# A minibinder for a STAS domain, side chain by side chain

A cysteine sits on a helix of the target, a STAS domain-containing protein from Streptomyces. It shares its patch of surface with leucines and isoleucines, along with charged aspartates and arginines. The candidates below were variants of a 94-residue helical minibinder modelled against that patch.

Target sequence: MTVPPFDSHAVTYLGAARVTLVGELDLDTAPCVWKSVAACLAEQPKSLRLDLTDVCFCDCAGVNALLGARRSVLRAGVELVVEGIGPQLARLLDLIGASDILLEGHVAVATVPARLG

Starting binder: PREKNIAFLEDFLKQASEALAKHPEDKDFLRRTIAFLQLLIPILKAGEPENAKVFYKSTKAFKEMYKENRKKFEKYFPKEIVKGLEDFFKEVLN

Backbone model:
């Protein structure tokens, strides 16, 4: 196995929550994202930062996980910041029309390997 | 209408999930199909205007995948599902 295990790590400090995702974001790993986000939201933070810097692969199921997380965060009245979107994920977001929603306030981090295909 | 499309896509998702469990040899194709359906269904259910662009462009990308993989869709899904999918694309992308 040449890809790091998926991890979703959440911390909250002084009302600012941070969820850091590592590895491949897809059908199998989406529940981990929702679990971490839900745990953060249970503490009623003022903001949640979703850090994608170490996400090396994301497909449409992964994007669904991000959109679902966004919906949950915004419904809770919590400010959302998405950061660390690499060029491959940015291209996928543009292809499916999610750029305006998910790239809000953050753009152009060149860090992830090219996606397959 | 919206309710009929939700029911169709949910039935399609159920069948794609069953196919994935039985046919690991085509897991990449089946997982991509499921991923599109899992993206589209919540957006359609929520009906939020901010997601209209995602719904349209994701449906367009799904149609391109369908065109590139027509034989696999016909292999794994009954004709009713394949025809329903074509009708769905026509309705959304017209």
């Amino acid at each position: 196995m040449t890809v790091p295990p998926f991890d979703s790590h959440a911390v909250t400090y002084l009302g600012a929550a941070r969820v850091t995702l590592v590895g491949e974001l897809d059908l199998d790993t989406a529940p981990c994202v929702w679990k971490s986000v839900a745990a953060c939201l249970a503490e009623q933070p003022k903001s949640l930062r979703l850090d994608l810097t170490d996400v090396c692969f994301c497909d449409c199921a992964g994007v669904n996980a991000l959109l679902g997380a966004r919906r949950s965060v915004l419904r809770a009245g919590v400010e959302l910041v998405v950061e660390g979107i690499g060029p491959q994920l940015a291209r996928l977001l543009d292809l499916i029309g999610a750029s305006d929603i998910l790239l809000e306030g953050h753009v152009a981090v060149a860090t992830v390997p090219a996606r397959l295909g | 209408p919206r309710e009929k499309n939700i029911a169709f896509l949910e039935d399609f998702l159920k069948q794609a999930s069953e196919a994935l469990a039985k046919h690991p040899e085509d897991k990449d194709f089946l997982r991509r199909t499921i991923a599109f359906l899992q993206l589209l269904i919540p957006i359609l259910k929520a009906g939020e205007p901010e997601n209209a662009k995602v719904f349209y462009k994701s449906t367009k990308a799904f149609k391109e995948m369908y065109k590139e993989n027509r034989k696999k869709f016909e292999k794994y899904f009954p004709k009713e599902i394949v025809k329903g999918l074509e009708d769905f694309f026509k309705e959304v992308l017209n």

At the start, the binder's second helix laid Ala35, Phe36 and Leu39 against the target's cysteine, Cys60, while its third helix ran along the target from Asp94 to Asp100. Each candidate made one change to the parent sequence, meaning the best design up to that point. All structures and binding effects described here were predicted by computation, and none was measured.

## P42H

P42H was predicted to impair binding. Pro42, in the binder's second helix, had only grazed the target's Asn64, and with histidine there the binder could not be placed reliably. A bulky imidazole ring may have needed more room than this spot offered.

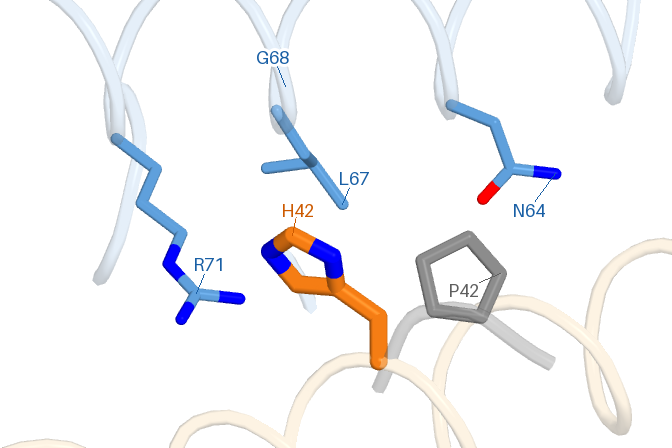
P42H beside the target's Asn64, Leu67, Gly68 and Arg71, with the old side chain in gray, the new one in orange and target residues in blue. Throughout, dashed lines are the polar contacts of just the one model drawn; some don't hold up in repeat predictions, and the text doesn't count them.

## F36V

Predicted affinity fell with F36V. The binder's Phe36 had rested against the target's Cys60, whereas the valine candidate had no dependable binding arrangement. Aromatic rings pair well with polarizable sulfur, and a short, branched valine probably could not reach as far.

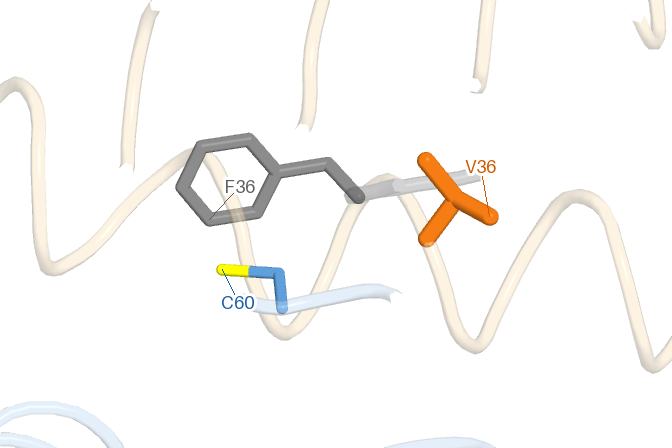
F36V next to the target's Cys60.

## S58M

S58M lowered predicted affinity. Ser58, on the binder's third helix, had sat against the target's Ile96, and its replacement left the complex uncertain. Methionine usually suits an isoleucine neighbour, so its greater size was a likelier problem than its chemistry.

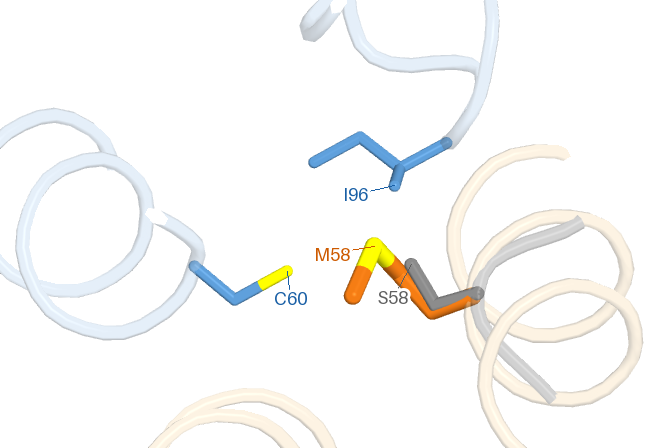
S58M laid onto the parent's pose, with the target's Cys60 and Ile96.

## K27E

The charge reversal K27E was expected to impair binding. Lys27, in the binder's second helix, had no lasting contact with the target, yet the glutamate candidate lacked a well-defined placement. The contacts did not explain this result.

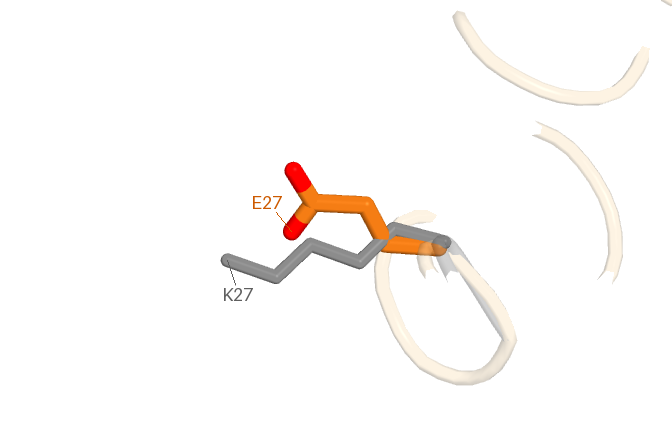
K27E laid onto the parent's pose, with no target residue near enough to draw.

## K57M

K57M was predicted to improve binding. Lys57, on the binder's third helix, had hydrogen-bonded to the backbone of the target's Asp94 and leaned on its Ile96 and Gly97. Methionine gave up the hydrogen bond but kept the packing, and the binder's Lys53 now also lay against Gly97. An uncharged, flexible chain plausibly suited this nonpolar spot better than a charged one. K57M was carried forward.

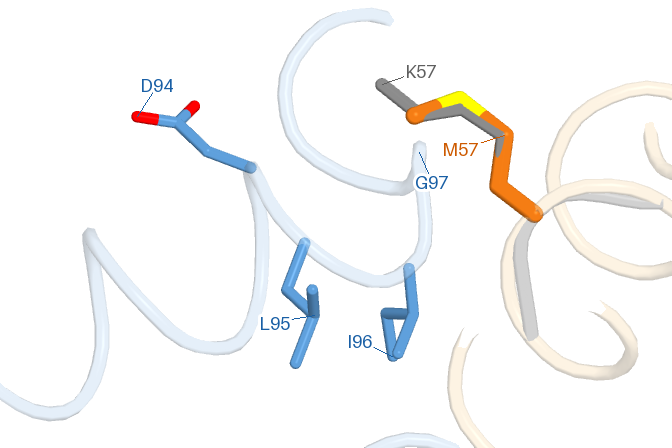
K57M with the target's Asp94, Leu95, Ile96 and Gly97, the old binder laid onto the new pose.

## L39Q

With L39Q, predicted affinity fell sharply. Leu39, on the binder's second helix, had nestled against the target's Cys60 and Asn64, and glutamine yielded no trustworthy complex. A polar amide is costly to take out of water, and it probably made a poor substitute for leucine's close hydrophobic fit.

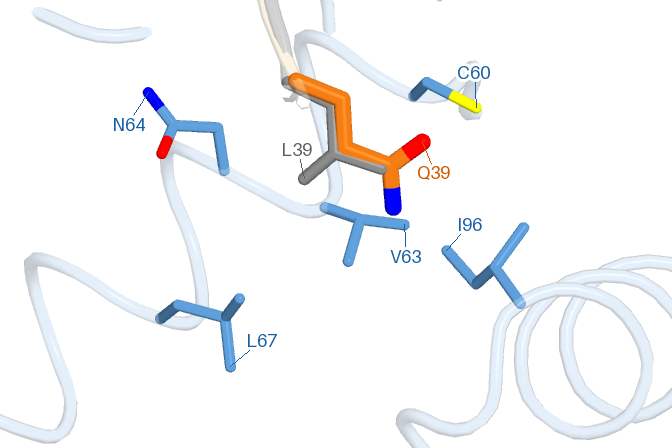
L39Q laid onto the parent's pose, among the target's Cys60, Val63, Asn64, Leu67 and Ile96.

## A35G

Predicted affinity rose with A35G. The binder's Ala35 had pressed on the target's Cys60, while glycine only brushed Cys60 and Ala61. No new packing accounted for the gain, though removing the methyl group may have eased a tight approach between helices. The parent sequence now carried K57M+A35G.

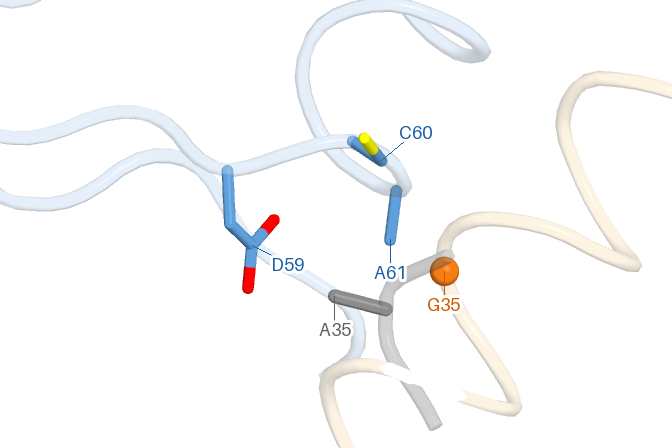
A35G facing the target's Asp59, Cys60 and Ala61.

## E50D

E50D was predicted to impair binding. Glu50, on the binder's third helix, had formed a salt bridge with the target's Arg70, but aspartate made only a glancing contact with the target's Ile101. The charge was the same, so the loss of one methylene's reach was the likely cause.

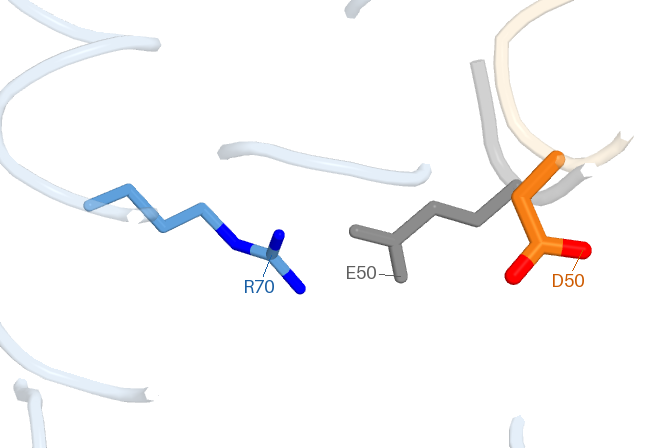
E50D with the target's Arg70.

## K53E

Modelled affinity dropped with K53E. The binder's Lys53 had lain against the target's Gly97 and paired with its Asp100. Glutamate put a negative charge near that same aspartate, presumably turning attraction into repulsion.

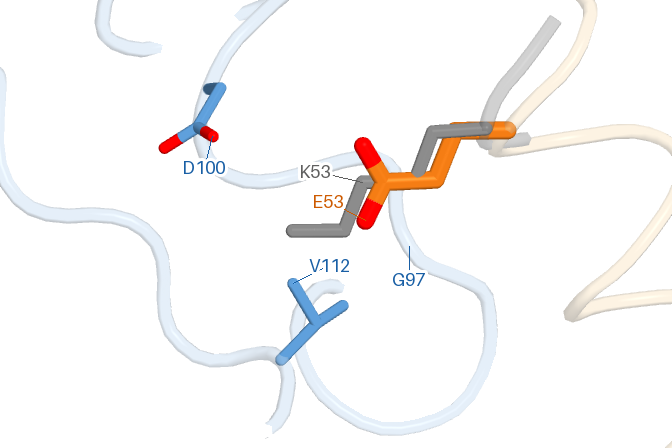
K53E with the target's Gly97, Asp100 and Val112.

## L39E

L39E was predicted to impair binding severely. In this parent sequence, the binder's Leu39 had packed against the target's Asn64, and with glutamate no clear binding mode emerged. As with glutamine, a hydrophobic fit was probably lost, and a charge is hard to bury without a partner.

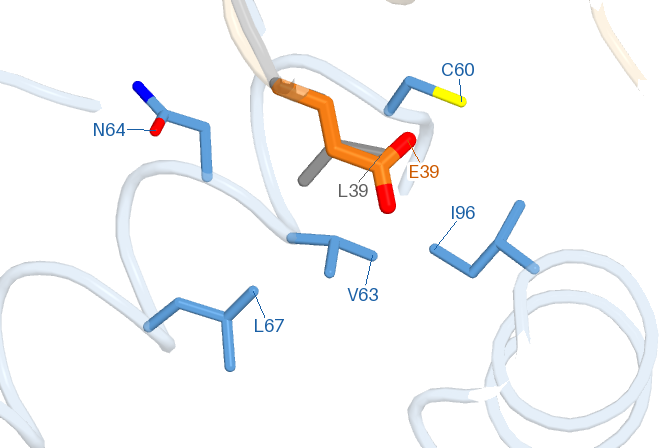
L39E laid onto the parent's pose, near the target's Cys60, Val63, Asn64, Leu67 and Ile96.

## K53V

K53V reduced predicted affinity. Valine lost the lysine's salt bridge to the target's Asp100 and only skimmed the target's Ile96 and Gly97. A bridge gained between the binder's Glu48 and the target's Arg71 did not make up the difference. Together with K53E, this suggested that position 53 needed a long, positive side chain.

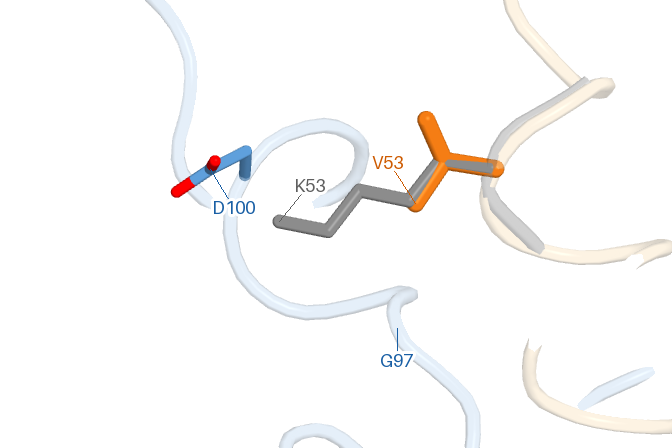
K53V beside the target's Gly97 and Asp100.

## E50F

Predicted affinity fell for E50F. The glutamate's pairing with the target's Arg70 gave way to a faint contact with the target's Arg71, although the binder's Ser58 gained packing on the target's Ile96. Aromatic rings can stack on arginine, but this one apparently found nothing to match the salt bridge.

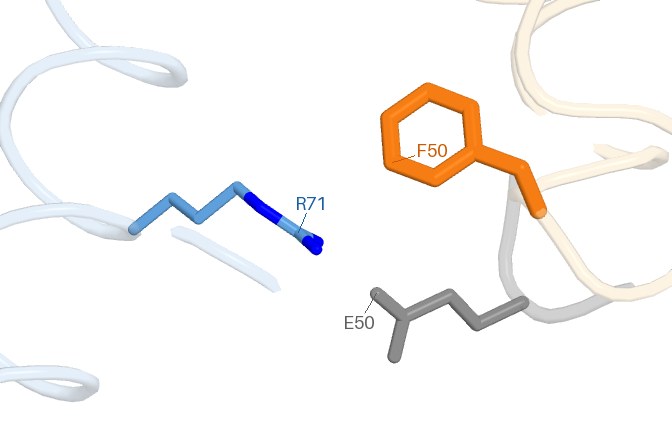
E50F with the target's Arg71, the old binder laid onto the new pose.

## R31A

R31A was expected to impair binding. Arg31, on the binder's second helix, had bridged to Asp26 and Asp28 in a target loop while resting on Leu27 between them. Alanine kept only the leucine contact, and the bridge from the binder's Glu50 to the target's Arg70 also vanished. Arginine's broad, positive tip seemed well matched to this acidic loop.

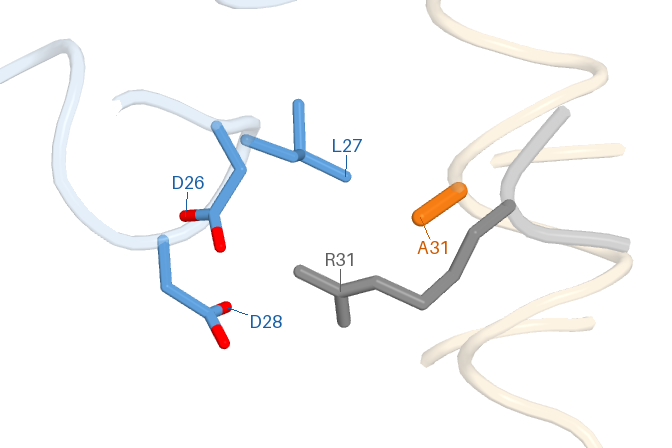
R31A against the target's Asp26, Leu27 and Asp28.

## E50H

E50H brought a large fall in predicted affinity. Histidine lost the bridge to the target's Arg70 and found no stable contact in its place. Every replacement at binder position 50 broke that bridge, pointing to a need for both glutamate's charge and its length.

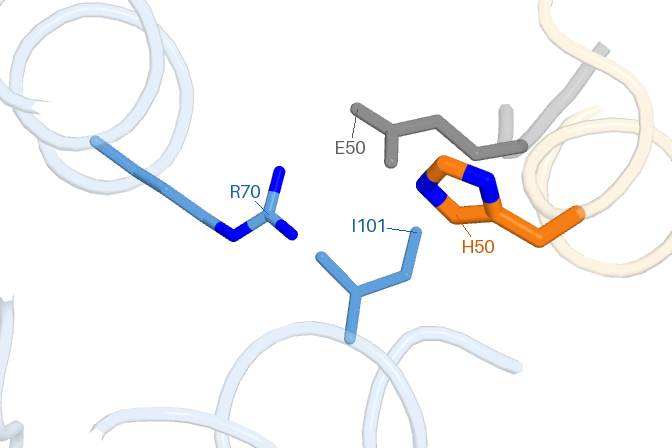
E50H with the target's Arg70 and Ile101.

## L39F

Computed affinity fell steeply with L39F. The binder's leucine had fitted against the target's Asn64, but the phenylalanine candidate could not be positioned with confidence. Since a larger nonpolar residue fared poorly just as the polar ones had, leucine's shape probably mattered along with its hydrophobicity.

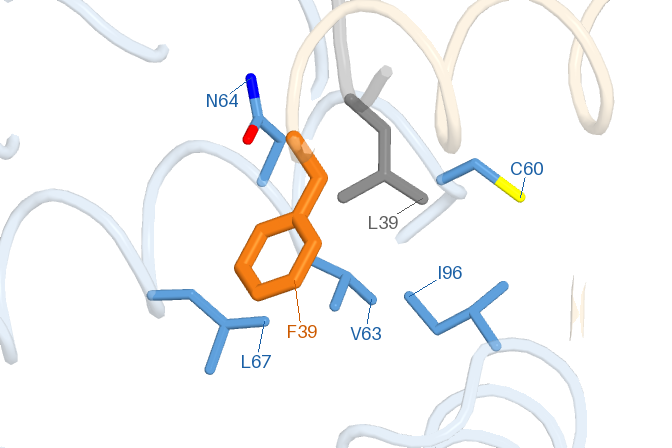
L39F laid onto the parent's pose, beside the target's Cys60, Val63, Asn64, Leu67 and Ile96.

## E80K

E80K left predicted affinity essentially unchanged. Position 80 lay on the binder's fourth helix, where neither side chain made a persistent target contact, which likely explained the indifference to charge. The change was not kept.

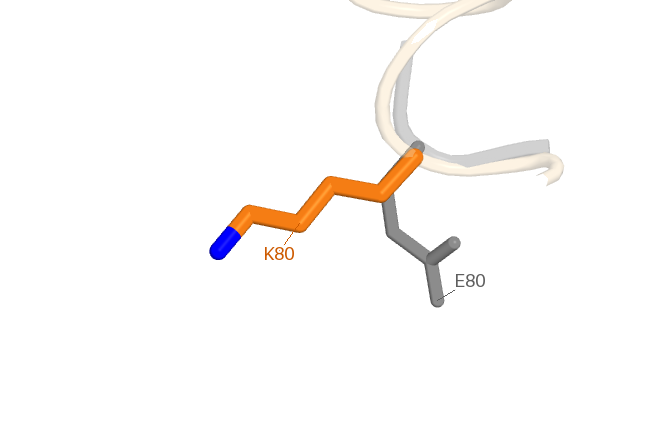
E80K, with no target residue near enough to draw.

## G35E

G35E was predicted to impair binding greatly. The binder's Gly35 had lightly touched the target's Cys60 and Ala61, and glutamate left the binder without a reliable placement. Glycine ranked above alanine, and glutamate far below glycine, consistent with very little room at this position.

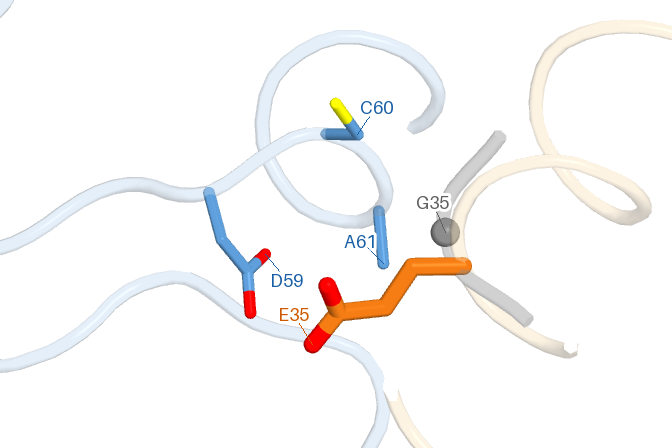
G35E laid onto the parent's pose, facing the target's Asp59, Cys60 and Ala61.

## I34F

Predicted affinity declined with I34F. At this position on the binder's second helix, both isoleucine and phenylalanine packed against the target's Leu27, so the contacts offered no clear reason for the difference.

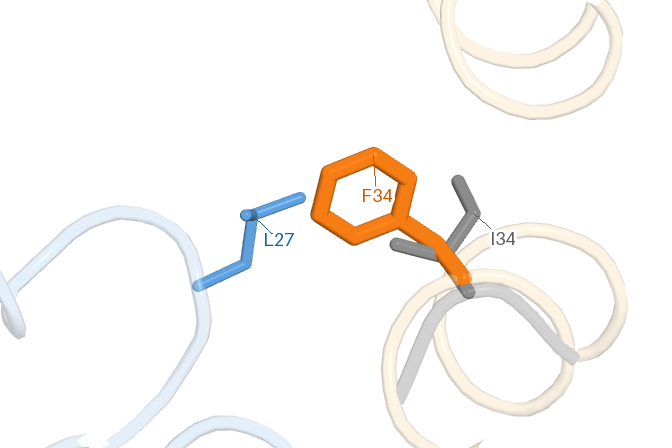
I34F next to the target's Leu27.

## P42G

P42G was predicted to improve binding greatly. Where proline had grazed the target's Asn64, glycine lightly touched both Asn64 and Arg71, and the binder's Ala46 and Glu48 gained packing on that arginine. Removing proline's rigid ring may have let this end of the helix settle against the target, which bulky histidine may have prevented. The change was kept.

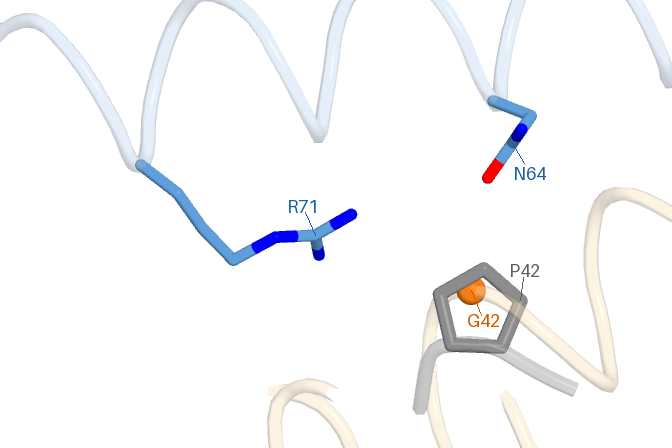
P42G with the target's Asn64 and Arg71.

## K57M+A35G+P42G

The best design overall combined K57M+A35G+P42G. Its predicted affinity stood far above that of the start, and its interface was modelled with confidence.

Final binder: PREKNIAFLEDFLKQASEALAKHPEDKDFLRRTIGFLQLLIGILKAGEPENAKVFYMSTKAFKEMYKENRKKFEKYFPKEIVKGLEDFFKEVLN

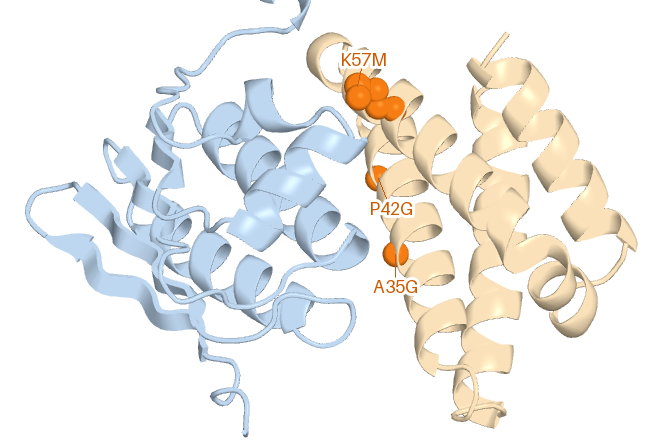
The whole final complex, with the target in pale blue, the binder in pale orange and the side chains changed by K57M+A35G+P42G as orange spheres.

## What this target wants from a binder

The predictions favored closely fitted nonpolar contacts. On the binder's second helix, Phe36 and Leu39 covered the target's Cys60, Leu39 also met its Asn64, and Ile34 lay on its Leu27. On the third helix, Val54 met the target's Ala98 and Ala61 its Leu95, while methionine at 57 was preferred to lysine over the target's Ile96 and Gly97.

They also favored long, complementary charges on the binder: Arg31 for the target's Asp26 and Asp28, Glu50 for its Arg70, and Lys53 for its Asp100. In the final design, the binder's Glu48 paired with the target's Arg75 and joined Ala46 in packing on the target's Arg71.

At binder positions 35 and 42, glycine ranked highest among the residues tried. The predictions argued against added bulk at 34, 35, 42 and 58, against shrinking Phe36 to valine, against glutamate at 27, and against giving up the salt bridges at 31, 50 and 53. Leu39 was the most consistently sensitive position, with polar, charged and aromatic replacements all predicted to impair binding severely.